# A minibinder against a Paraburkholderia acetyltransferase

Let's begin with the surface our binder covers: an exposed strand, a neighbouring helix with both hydrophobic and charged side chains, and the loops beside them. It belongs to an acetyltransferase (GNAT) domain-containing protein from Paraburkholderia.

Here is the target, possibly one domain of that protein: MSQHRTLFSVCSVPAEWVYPLRSAVLLEGRSDSCRFRGDDEASTLHLAVYQDERIVAVATVCREALSGSVSDAEWRLRGIAVEEGLRGYGLGRLLVKLCLDHVQKEGGRLAWCTARETARKFYELLDFVSFTPPFTLPSRAGVRFYEMHHVLPGGHGPDVD

And here is our starting binder, 78 residues long: MSEGRTPYPENEDIFLIFIDDVPILVIVTFVNGEDVVISVFFRDKKGRLKQIRLRVRKEDAERIMRVLIEFAEEQAKR

The predicted pose of the binder on its target:
Amino acid sequence: MSQHRTLFSVCSVPAEWVYPLRSAVLLEGRSDSCRFRGDDEASTLHLAVYQDERIVAVATVCREALSGSVSDAEWRLRGIAVEEGLRGYGLGRLLVKLCLDHVQKEGGRLAWCTARETARKFYELLDFVSFTPPFTLPSRAGVRFYEMHHVLPGGHGPDVD
Amino acid sequence: MSEGRTPYPENEDIFLIFIDDVPILVIVTFVNGEDVVISVFFRDKKGRLKQIRLRVRKEDAERIMRVLIEFAEEQAKR
Repeated sequence: MSQHRTLFSVCSVPAEWVYPLRSAVLLEGRSDSCRFRGDDEASTLHLAVYQDERIVAVATVCREALSGSVSDAEWRLRGIAVEEGLRGYGLGRLLVKLCLDHVQKEGGRLAWCTARETARKFYELLDFVSFTPPFTLPSRAGVRFYEMHHVLPGGHGPDVD
Repeated sequence: MSEGRTPYPENEDIFLIFIDDVPILVIVTFVNGEDVVISVFFRDKKGRLKQIRLRVRKEDAERIMRVLIEFAEEQAKR
């Protein structure tokens, strides 16, 4: 019997490298909607986790205000996808922590996300809090969403309390 | 100038850290004059041996090390 350690290698990647897993996990395989606003901005961070030369988890964080306007202080976390068989290893949590570090390094004061209800606990354990009532989207009937945020050191809540 | 005759740089800083009696091994390997590789070894709460490896700029190493150590601690506790 061999003693194996599980190795996960994390690196920043070009936007195009996150698309396959975004599509497979978040978009039900639809590749034409896998591109997000802000993907190509210089300050945007795309992270990938590799296992055995294969990307098994991804996340993205980019400048985007809660209102949709440009903001240096507010950053949007999105596109967090973990290969189904690798949930339970904490990879999503690791990626969020690294994204939050990037936001802080870049001078951001708040990170936010739109979370499915099924992901709400995941974000709560990362000290995100809901700041809207649950809502639905016409394109995703039967799915409840929350807007959630994390205030970084030295930051305050959104300017529009 | 670093000797590049091995597959890996030989310049390493090694830290063994105990948080509530949980060992976490951190190895920082210098790759070139600008980058380091941080490897964090730990056992999770199920006893599985894990290694997280990340290449970063040298000026970011201390900060990223803290993020990885915090993550490893959280994975090992419960």

The binder's fourth strand pairs with the target's strand at T6, F8 and V10, while its first helix lies along the target's helix from R93 to K105. Every structure and outcome you will meet is computed rather than measured. We make each substitution in the best design so far, which I'll call the current lead.

## I52W

In terms of binding the target, I52W presumably makes the binder far inferior to the current lead. The binder's I52 sits on the pairing strand, against the target's F8 and L94. With tryptophan there, no reliable bound arrangement emerges. Both residues are hydrophobic, so I suspect the indole is simply too large for the space. We keep isoleucine.

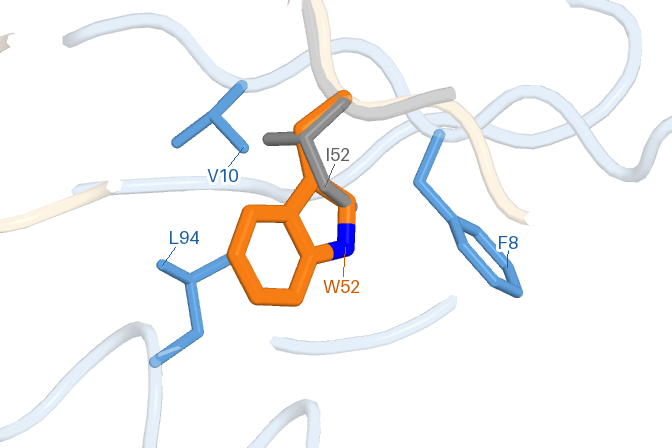
I52W laid onto the earlier pose, with the old side chain in gray, the new one in orange and the target's F8, V10 and L94 in blue. Here and below, any dashes link polar atoms that lie close in one sampled model; only those that persist from model to model count as bonds in the text.

## V67S

After V67S, the predicted affinity is much lower. V67, on the binder's helix, rests against the target's K97 and D101, and the serine variant cannot be placed on the target with any confidence. Why would a polar residue fare badly beside charged ones? Perhaps valine covers their carbon stems, or supports the binder's own fold. Valine stays.

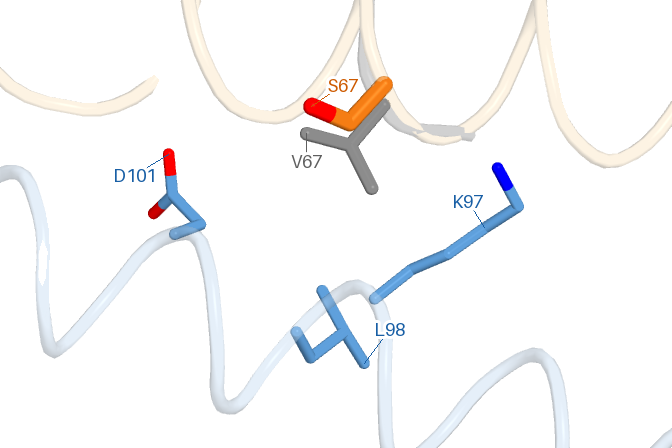
V67S laid onto the earlier pose, with the target's K97, L98 and D101.

## L49D

What the L49D variant does to predicted binding is improve it. Near the start of the pairing strand, aspartate does what leucine did, touching the target's R5 and making a backbone hydrogen bond with T6. The news is next door, where the binder's R48 and K50 gain hydrogen bonds to the backbone of the target's G88 and Y89, respectively. A small polar residue may let this stretch settle against that loop. This variant becomes the current lead.

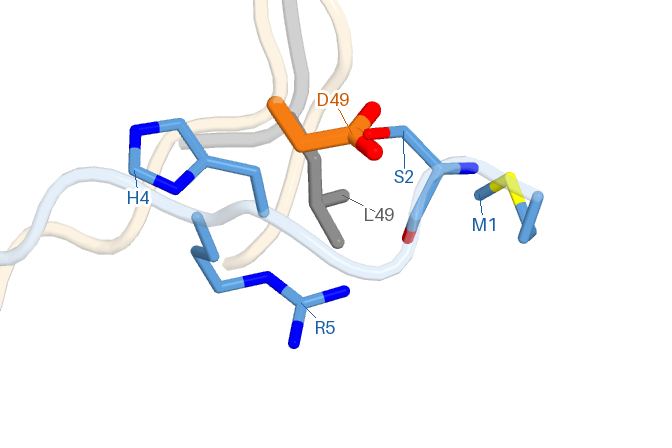
L49D with the target's M1, S2, H4 and R5.

## R63Y

Provided R63Y is present, the binder's hold on the target is expected to loosen sharply. R63, on the binder's helix, forms a salt bridge with the target's D101, despite the like charge of K105 nearby. Tyrosine finds no lasting contact, and the binder adopts a different pose. Losing the charge pair may be responsible, though the ring's bulk could matter too. We keep arginine.

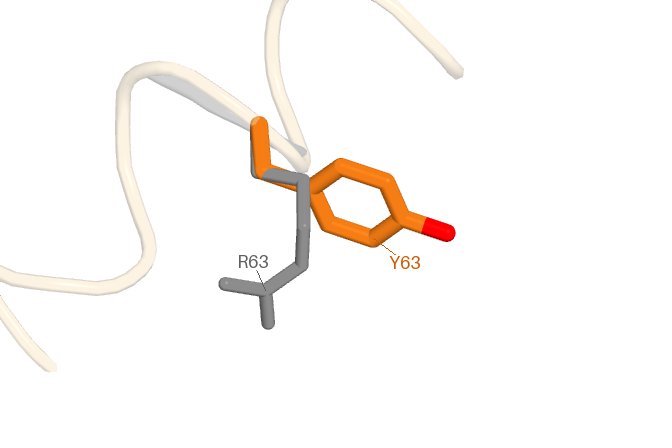
R63Y, with the old binder laid onto the new pose and no target residue near enough to draw.

## K50I

As a partner for the target, the K50I variant is presumably superior to the current lead. On the pairing strand, lysine lies against the target's Y89 and hydrogen bonds to its backbone. Isoleucine gives up that bond but touches both F8 and Y89, while the binder's Q75 picks up a bond to the Y89 backbone. A branched hydrophobic residue plausibly suits these aromatic neighbours, though the contacts alone cannot establish the cause. The current lead is now L49D+K50I.

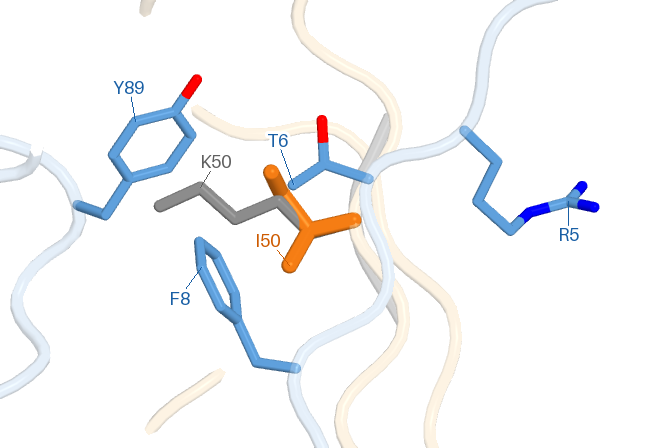
K50I with the target's R5, T6, F8 and Y89.

## D60W

After D60W, the computed affinity is about the same. On the binder's helix, a salt bridge to the target's K105 gives way to tryptophan leaning on that lysine. Nearby, the binder's R63 shifts away from K105 and bonds to the backbone of the target's D101, and V67 reaches the target's L98. These changes may offset one another, and we stay with aspartate.

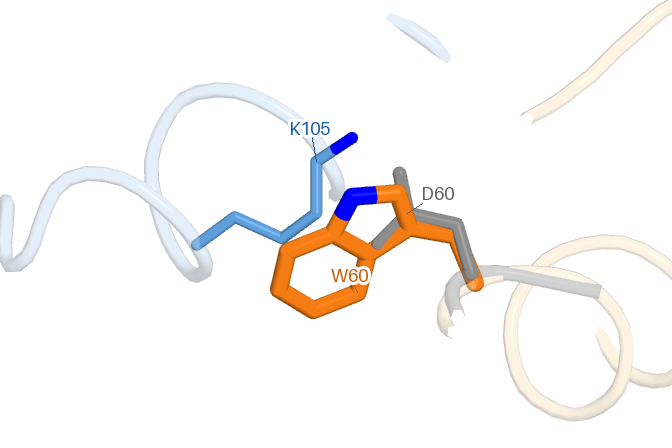
D60W with the target's K105.

## F41W

The F41W variant does essentially nothing to predicted binding. From the binder's third strand, either ring rests on the target's R5. Elsewhere, the binder's Q51 loses touch with R5, and its Q75 gains a hydrogen bond to the target's R93. There seems to be room for a larger ring but no reward, so phenylalanine remains.

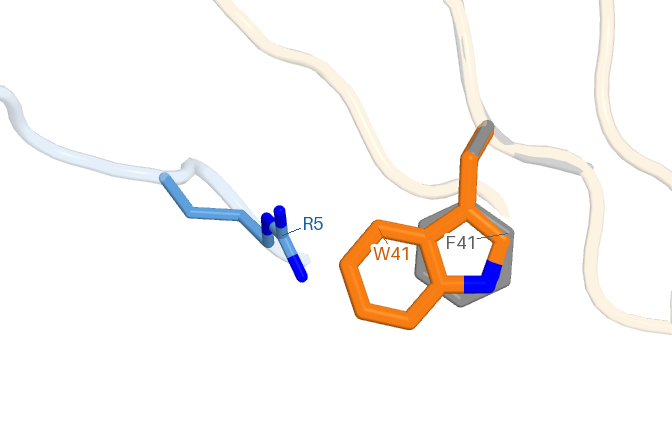
F41W with the target's R5.

## Q75H

With Q75H present, the binder's grip is predicted to hold. Near the end of the binder's helix, glutamine's bond to the target's Y89 backbone is replaced by histidine lying against R93. The binder's R48 gains a bond to Y89 and V67 meets L98, while I50 loses F8. It looks like an even trade, and we keep glutamine.

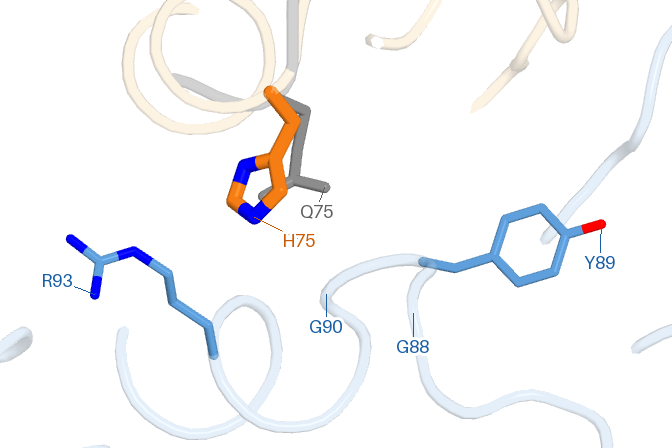
Q75H with the target's G88, Y89, G90 and R93.

## E74A

For binding, E74A presumably leaves us on par with the current lead. The binder's E74 reaches from its helix to form salt bridges with the target's R93 and K97, whereas alanine only grazes R93. Exposed charge pairs compete with water, which may be why these count for so little. The lead is unchanged.

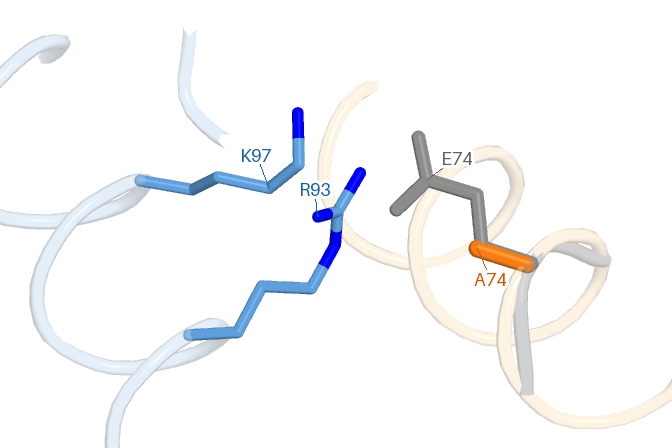
E74A with the target's R93 and K97.

## I50R

After I50R, the modelled affinity is roughly the same. Arginine stays against the target's Y89 and bonds to its backbone, but contact with F8 goes, as does the bond from the binder's Q75 to Y89. Notice that arginine makes the contacts lysine made, yet matches isoleucine. So hydrophobicity cannot be the whole story, and these contacts don't explain why lysine trails. We keep isoleucine.

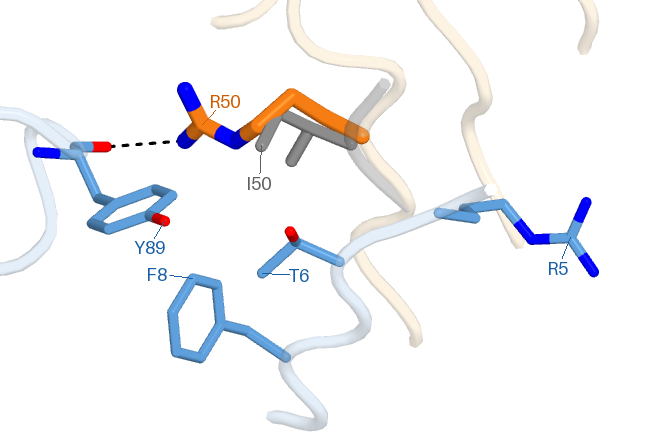
I50R with the target's R5, T6, F8 and Y89.

## Q51M

What Q51M does to predicted binding is next to nothing. In the middle of the pairing strand, methionine keeps glutamine's backbone bonds to the target's T6 and F8 and its contact with L7, losing only R5. The backbone appears to do the main work here. Glutamine stays.

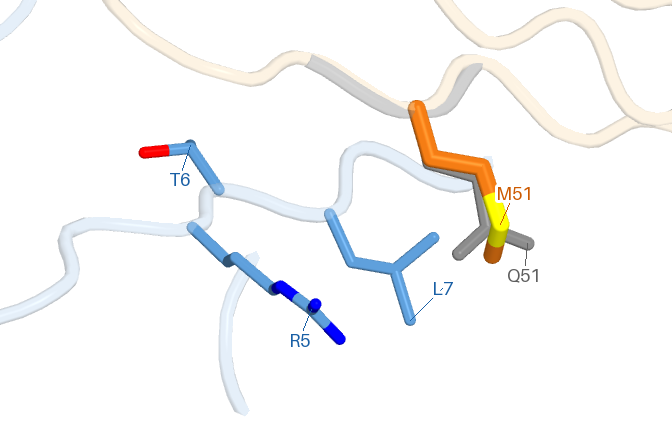
Q51M with the target's R5, T6 and L7.

## F41I

With F41I in place, we expect the binder to hold about as firmly as before. Isoleucine takes over the ring's contact with the target's R5, and the binder's Q51 gains a hydrogen bond to that arginine. An aromatic side chain seems unnecessary, but the lead stands.

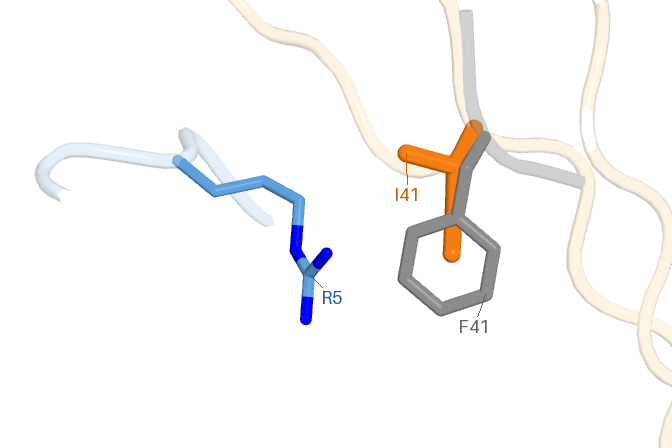
F41I with the target's R5.

## R53E

R53E presumably makes the binder a match for the current lead. Further along the pairing strand, arginine's hydrogen bond to the target's S9 becomes a simple contact, while the packing on L7 and the backbone bonds to F8 and V10 survive. Even a charge reversal is tolerated, probably because the strands stay paired. We retain arginine.

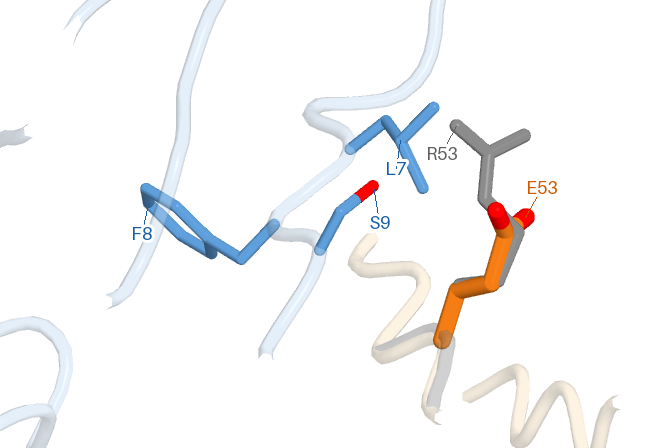
R53E with the target's L7, F8 and S9.

## D49N

After D49N, the predicted affinity is essentially unchanged. Asparagine, like aspartate in the current lead, contacts the target only through the backbone bond to T6, and the binder's Q51 gains a hydrogen bond to the target's R5. This suggests that the advantage over leucine comes from size or polarity rather than negative charge. Aspartate is carried forward.

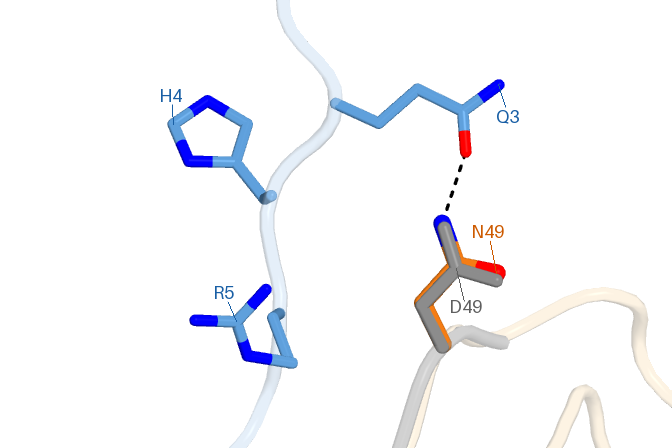
D49N with the target's Q3, H4 and R5.

## Q51R

The Q51R variant has no real effect on predicted binding. Like glutamine, arginine lies against the target's R5 and L7 and keeps the backbone bonds to T6 and F8. You might anticipate repulsion from R5, but flexible side chains can presumably hold their charges apart. Again we keep glutamine.

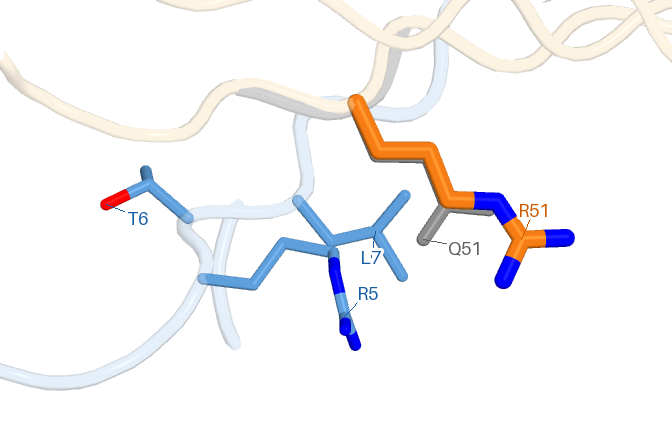
Q51R with the target's R5, T6 and L7.

## E74P

Provided E74P is present, the binder's hold is predicted to stay much as it is. Proline makes no persistent contact, so the salt bridges to the target's R93 and K97 go. The backbone of the binder's F71 gains a bond to R93, while Q75 loses its bond to Y89. Proline usually disrupts helices, but perhaps it costs little this near the end of the chain. Glutamate remains.

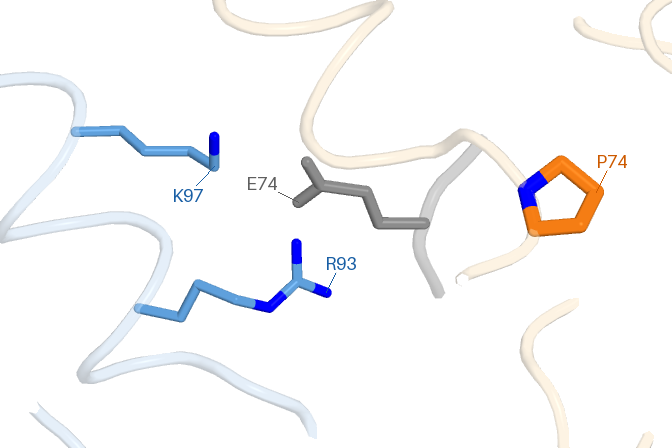
E74P with the target's R93 and K97.

## E74D

In terms of binding, E74D presumably puts the binder level with the current lead. The shorter acid keeps the salt bridge to the target's K97 and loses the one to R93. As with alanine and proline, I infer that this position contributes little, and the lead stays as it is.

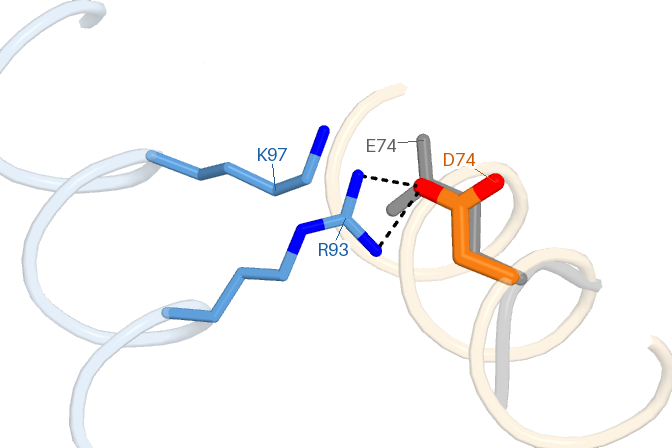
E74D with the target's R93 and K97.

## What the target wants

Our best design overall is L49D+K50I, with a confidently modelled interface and predicted binding far better than the start.

Here is its sequence: MSEGRTPYPENEDIFLIFIDDVPILVIVTFVNGEDVVISVFFRDKKGRDIQIRLRVRKEDAERIMRVLIEFAEEQAKR

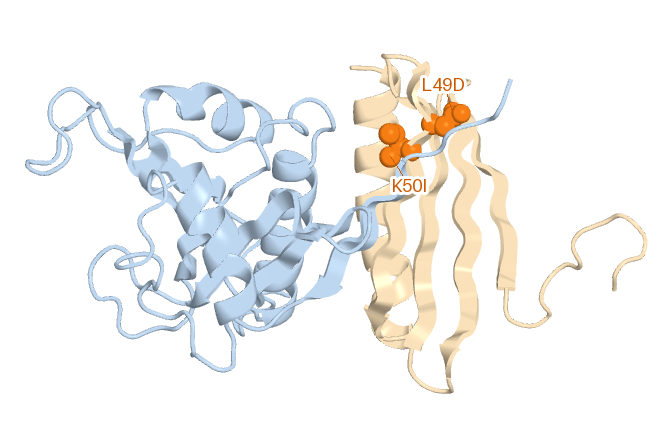
The whole final complex, with the target in pale blue, the binder in pale orange and the side chains changed by L49D+K50I as orange spheres.

So what do the predictions favor? First, a binder strand whose backbone at positions 49, 51 and 53 pairs with the target's T6, F8 and V10. They prefer a small polar residue, aspartate or asparagine, to leucine at 49, and isoleucine or arginine to lysine at 50, beside the target's Y89.

They also favor keeping the binder's I52 against the target's F8 and L94, its V67 against K97, and its R63 paired with D101. The binder's L54 and F71 add hydrophobic packing and E70 a salt bridge, though none of these is varied here.

Binder positions 41, 51, 53, 60, 74 and 75 accept every replacement we try, without a clear gain. What the predictions tell us to avoid is tryptophan's bulk at 52, a small polar serine at 67, and trading the positive charge at 63 for a tyrosine ring.